The starting design is a 68-residue helical minibinder that rests its second and third helices against a response regulator from Echinicola. All structures and outcomes described here are predictions from a structural model, plausible but never measured.

Target sequence: MSKILILEKDQNFSSNICEILELYNYQTQQCYETHNLLKQIDDFVPDLLILSVSLDQKQSGIELVKKILPDNGLPILFISDQYLSEIFGNELKLMNNALIIYKPFSINQLISSVKEATTKLIN

Starting design: MSELEEALAEAIKDGVRNDGMSQNDAFSIVRDIYRALIKANGGKPTEENKEVAKKLYRAVEEAIEELQ

Co-folded model of the target and the binder:
Amino acid sequence: MSKILILEKDQNFSSNICEILELYNYQTQQCYETHNLLKQIDDFVPDLLILSVSLDQKQSGIELVKKILPDNGLPILFISDQYLSEIFGNELKLMNNALIIYKPFSINQLISSVKEATTKLIN
Amino acid sequence: MSELEEALAEAIKDGVRNDGMSQNDAFSIVRDIYRALIKANGGKPTEENKEVAKKLYRAVEEAIEELQ
């Protein structure tokens, strides 16, 4: 059973994603604060990290991952509500462990992206 | 139970179509219904509970697709 950690400040959105993933036989845990992320990764040992590209006006999820998880091999699925700027798009292309989906997304898009991230990128 | 499931699905679709309910808001309602079903069955999900949840999630997506 693949384990998925979700870093998302919007607790309602995070809980909806977790419930859907659990219906599809994933185990989930929610992280609401970036400063807790490394400890939760160490404790939960996830197979995938899901996080928003837009954390706040001053920091992107891409910058956060590059800063604190640069080479640990943990697959990443980014969620974004808008197409990336050229700079962030190029940075994402250089990350061999990362995928992105855009809001609004269907349940099928979510599950397919999670499967791709946990089966292809882990290899 | 099928008639109740259809009535719930139609109510959720109506919220999305006519009341400006976002996908996330509609998903929250489905999640609450699912958790209520689990609680009514002693706190353990049955396969029937999961099938109802999936049907209601499908209804949300159908209504959202109509708006796109």

On binder helix 2, Asn24, Ser28 and Arg31 hydrogen-bond to target Asn16, while Phe27 lies against target Asn16, Ile20 and Ile107. Helix 3 covers target Leu23 and reaches Ser106 and Ile107. Each variant is made from the parent, the best design so far.

Does R31K weaken or strengthen binding to the target?

Prediction: Neither; modelled binding is steady, and the parent stays. Binder Arg31 hydrogen-bonds to target Asn12 and Asn16 and touches Ser15 and Glu19. Lysine, also long and positively charged, reaches the same residues, which probably explains the tolerance.

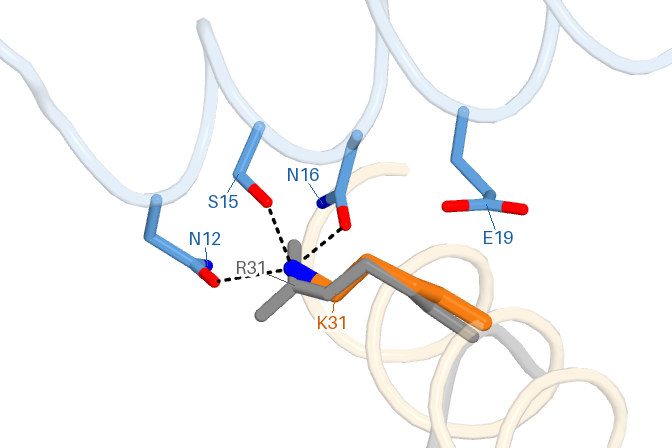
R31K beside target Asn12, Ser15, Asn16 and Glu19, with the old side chain gray, the new one orange and target residues blue. In every panel, a dashed line is a polar contact in that particular model; the text counts only contacts that most of the models share.

If we introduce Y34H and Q68Y, should we expect the binder to improve?

Prediction: No, expect a decline. On helix 2, Tyr34 lies against target Glu19 and Leu23, whereas histidine hydrogen-bonds to Glu19 and leaves Leu23. The binder's last residue only grazes target Pro104 in either form. Lost nonpolar contact may be the cost, though the substitutions are not separated.

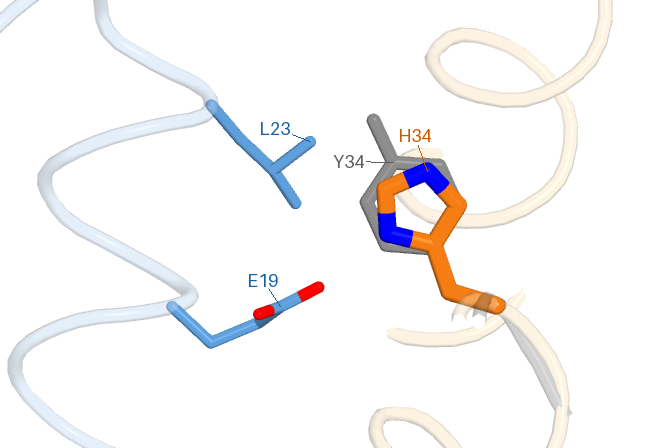
Y34H with target Glu19 and Leu23.

Do R31N and E61K together impair binding to the target?

Prediction: Yes, computed binding is severely impaired. The variant has no reliable placement, so its contacts cannot explain the result. In the parent, Arg31 bonds to target Asn12 and Asn16, and Glu61 on helix 3 to the backbone of target Ile107. Lysine cannot accept a hydrogen bond as glutamate can, but either substitution could be responsible.

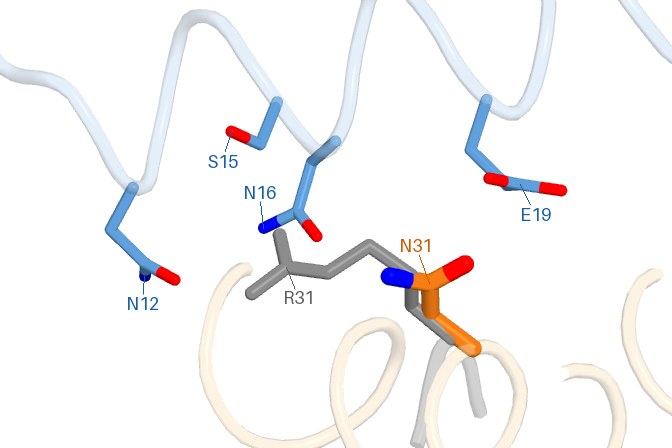
R31N, laid onto the parent's pose, with target Asn12, Ser15, Asn16 and Glu19.

Would one anticipate the R31A variant to bind the target less well than the parent?

Prediction: No, comparable binding is anticipated, and the parent is kept. Alanine retains only the contact with target Glu19. Elsewhere, binder Gln23 loses its bond to target Phe105, and binder Lys50 gains one to target Asn25. Arginine's hydrogen bonds appear dispensable.

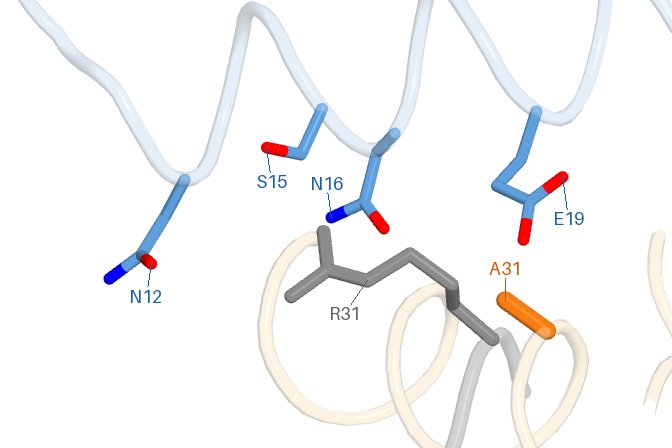
R31A with target Asn12, Ser15, Asn16 and Glu19.

Do F27K and K54F weaken or strengthen binding?

Prediction: They greatly weaken modelled binding, leaving no dependable pose. Lys54 on helix 3 only brushes target Leu23, whereas binder Phe27 sits against target Ile20 and Ile107. Placing a charge on that nonpolar patch is the likelier cause, although neither substitution is tested alone.

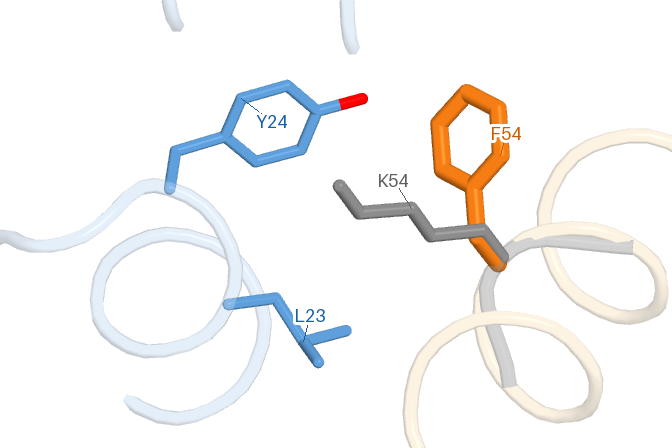
K54F, laid onto the parent's pose, with target Leu23 and Tyr24.

If we introduce E61D, should we expect the binder to improve?

Prediction: Yes, improvement is expected, and this variant becomes the parent. Aspartate keeps glutamate's contacts with target Ser106 and Ile107, including the backbone hydrogen bond. Binder Gln23 and Ile64 now meet target Pro104, suggesting that the shorter side chain lets the binder settle closer to this loop.

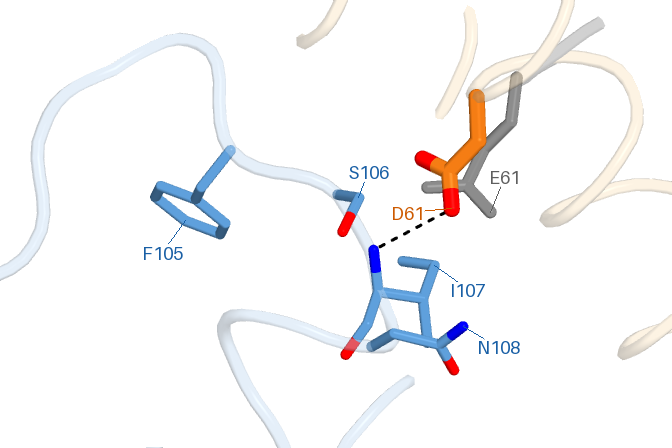
E61D with target Phe105, Ser106, Ile107 and Asn108.

Do R35K and D61N impair binding to the target?

Prediction: Yes, computed binding is impaired. Arg35 on helix 2 forms a salt bridge with target Glu19, while lysine finds no lasting partner. Binder Asn61 still touches target Ser106 but loses Ile107. Either loss could matter, and a new bond from binder Tyr57 to target Glu19 apparently does not compensate.

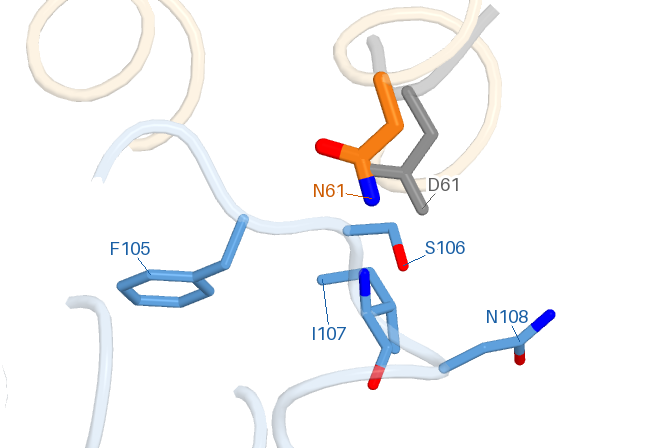
D61N with target Phe105, Ser106, Ile107 and Asn108.

Would one anticipate the N24H variant to bind less well than the parent?

Prediction: Yes, much weaker binding is anticipated. Binder Asn24 touches target Phe13 and bonds to target Asn16 through both backbone and side chain. Histidine keeps the backbone bond, but its ring bonds to target Asn12 instead. The compact amide's pairing with Asn16 seems hard to replace.

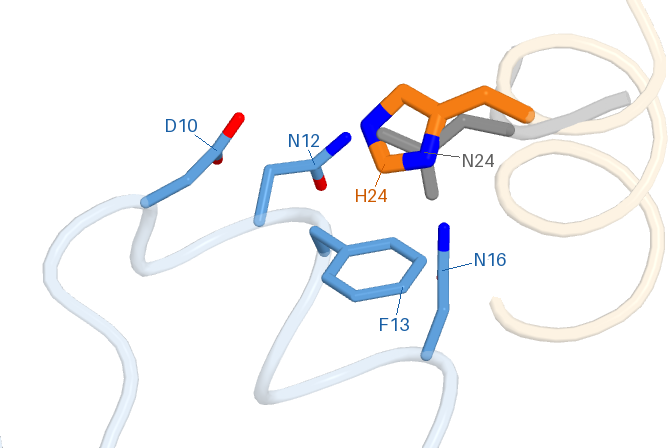
N24H with target Asp10, Asn12, Phe13 and Asn16.

Do Y57I and D61N weaken or strengthen binding?

Prediction: They sharply weaken modelled binding. On helix 3, Tyr57 covers target Ile20, Leu23 and Ile107, and isoleucine gives up Leu23. Binder Asn61 keeps aspartate's contacts here but lacks its charge. That change, or isoleucine's branching near the helical backbone, may contribute; the contacts alone hardly explain so large a drop.

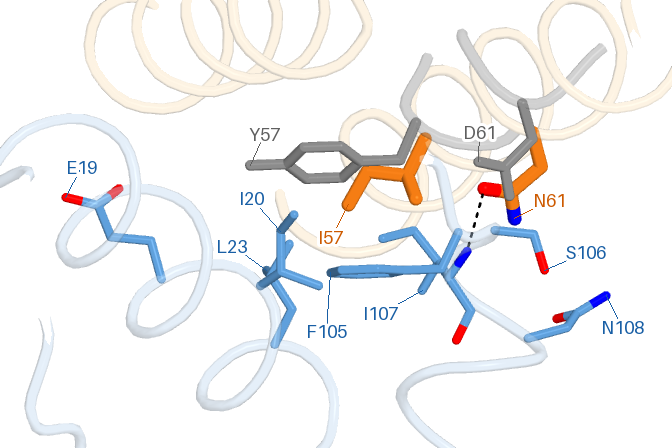
D61N and Y57I with target Glu19, Ile20, Leu23 and Phe105 through Asn108.

If we introduce K50E and D61N, should we expect the binder to improve?

Prediction: No, expect a steep decline. Position 50 on helix 3 touches target Leu23 with either charge. Binder Asn61 leaves target Ile107 and bonds to the Phe105 backbone instead. Every variant containing D61N fares worse, which suggests a preference for the carboxylate, though D61N never appears alone.

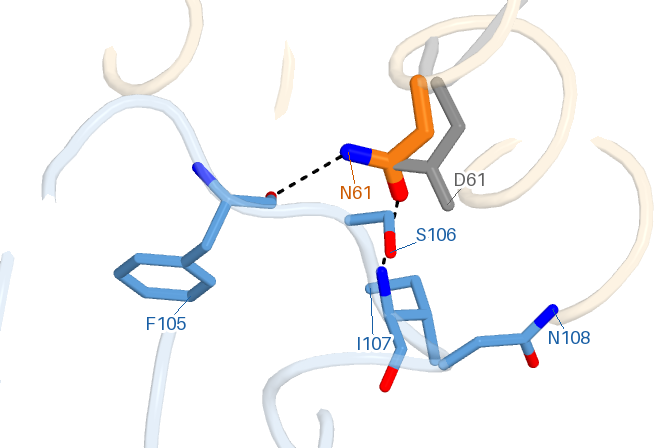
D61N with target Phe105, Ser106, Ile107 and Asn108.

Do R35H and Y57L impair binding to the target?

Prediction: No, they improve computed binding, and both join E61D in the parent. Binder His35 replaces the salt bridge to target Glu19 with a hydrogen bond. Binder Leu57 keeps target Ile20 and Ile107 but releases Leu23. Leucine suits both a helix and a nonpolar surface, yet the contacts show no obvious gain, and neither substitution can take sole credit.

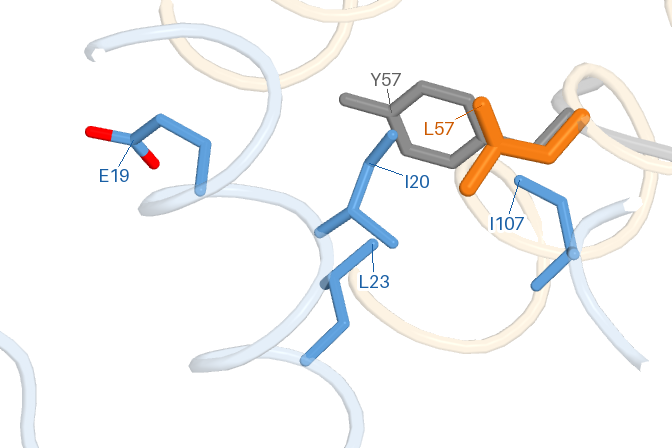
Y57L with target Glu19, Ile20, Leu23 and Ile107.

Would one anticipate a variant with Q23L and I64L to bind less well than the parent?

Prediction: Yes, far weaker binding is anticipated. Gln23 on helix 2 hydrogen-bonds to the backbone of target Phe105; leucine touches that loop but has no polar group to offer. On helix 3, Leu64 meets target Ser106, whereas Ile64 meets Pro104. The lost bond and the shifted packing may both contribute.

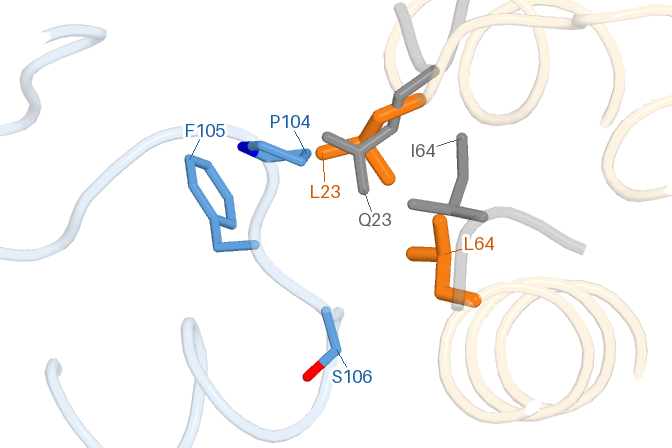
Q23L and I64L with target Pro104, Phe105 and Ser106.

Does N24L weaken or strengthen binding?

Prediction: It greatly weakens modelled binding. Leucine still touches target Phe13, but this position no longer bonds to target Asn16, and neither does binder Arg31. Since leucine is close to asparagine in shape, this result and N24H both point to the amide's importance.

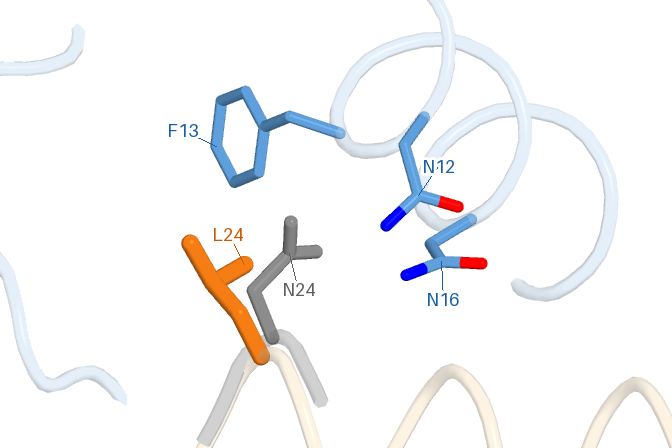
N24L with target Asn12, Phe13 and Asn16.

If we introduce S28L, should we expect the binder to improve?

Prediction: No, expect a large decline. Binder Ser28 hydrogen-bonds to target Asn12 and Asn16, while leucine merely skims Asn16. Binder Asn24 also loses its bonds to that residue, so a bulky nonpolar group here seems to disrupt the surrounding polar network.

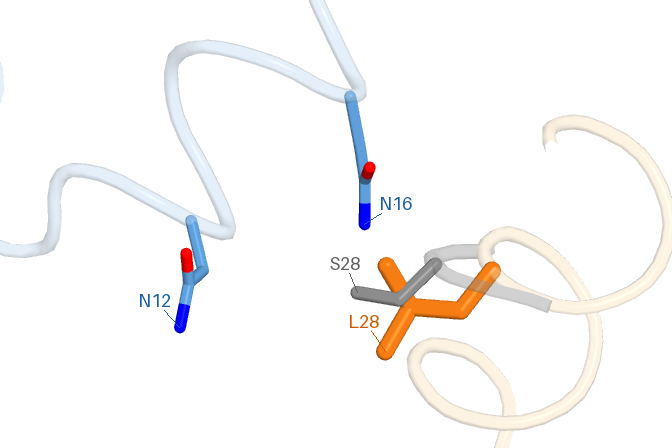
S28L with target Asn12 and Asn16.

Does L57D impair binding to the target?

Prediction: No; computed binding is left about intact, and the parent keeps leucine. Aspartate touches target Ile107 but not Ile20, and binder Arg31 loses bonds to target Asn12 and Asn16. The contacts do not explain the tolerance, but position 57 apparently need not be hydrophobic.

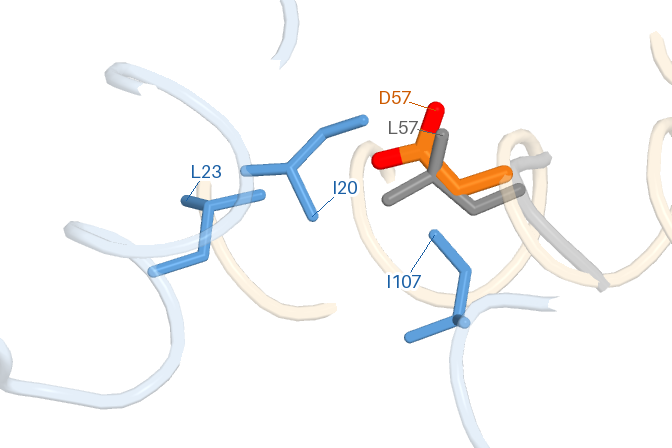
L57D with target Ile20, Leu23 and Ile107.

Would one anticipate a variant with A11F and F27W to bind less well than the parent?

Prediction: No; one would anticipate better binding, and both substitutions are kept. Binder Trp27 retains target Asn16, Ile20 and Ile107 and adds Phe13, Ile17 and Phe105. Position 11 on helix 1 makes no persistent target contact before or after. The larger ring probably fills the nonpolar site more fully, though an indirect effect of A11F cannot be excluded.

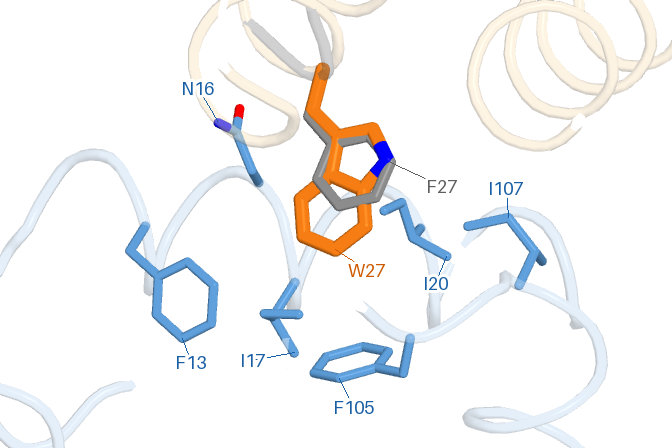
F27W with target Phe13, Asn16, Ile17, Ile20, Phe105 and Ile107.

The best design overall carries A11F, F27W, R35H, Y57L and E61D, and is predicted to bind far better than the starting design.

Final design: MSELEEALAEFIKDGVRNDGMSQNDAWSIVRDIYHALIKANGGKPTEENKEVAKKLLRAVDEAIEELQ

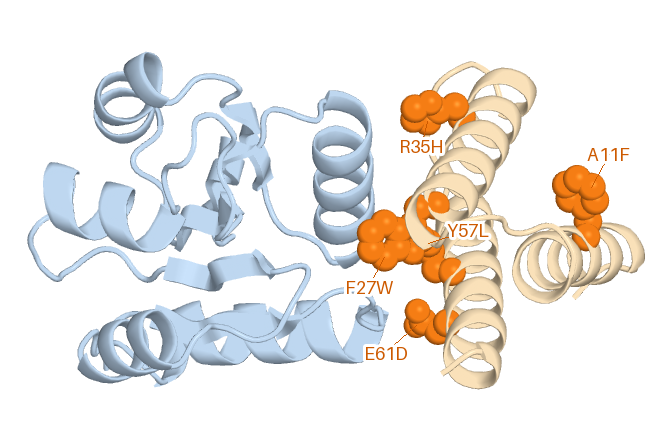
The final complex, with the target pale blue, the binder pale orange and side chains that differ from the start as orange spheres.

Against this target, the predictions favor a large aromatic residue at binder position 27, filling the site between target Phe13, Ile17, Ile20, Phe105 and Ile107. Beside it they favor small polar side chains, binder Asn24 and Ser28, bonded to target Asn16. Along the target's Pro104 to Ile107 stretch, they prefer aspartate to glutamate at binder position 61 and, on evidence from paired substitutions, support keeping Gln23 and Ile64. Binder His35 and Leu57 do well together, and Tyr34 is probably worth retaining against target Leu23.

Binder position 31 tolerates lysine or alanine, and position 57 tolerates aspartate, so not every contact is essential. The predictions argue most clearly against histidine or leucine at 24 and leucine at 28. Less certainly, they discourage lysine at 27, leucine at 23 and removing the negative charge at 61.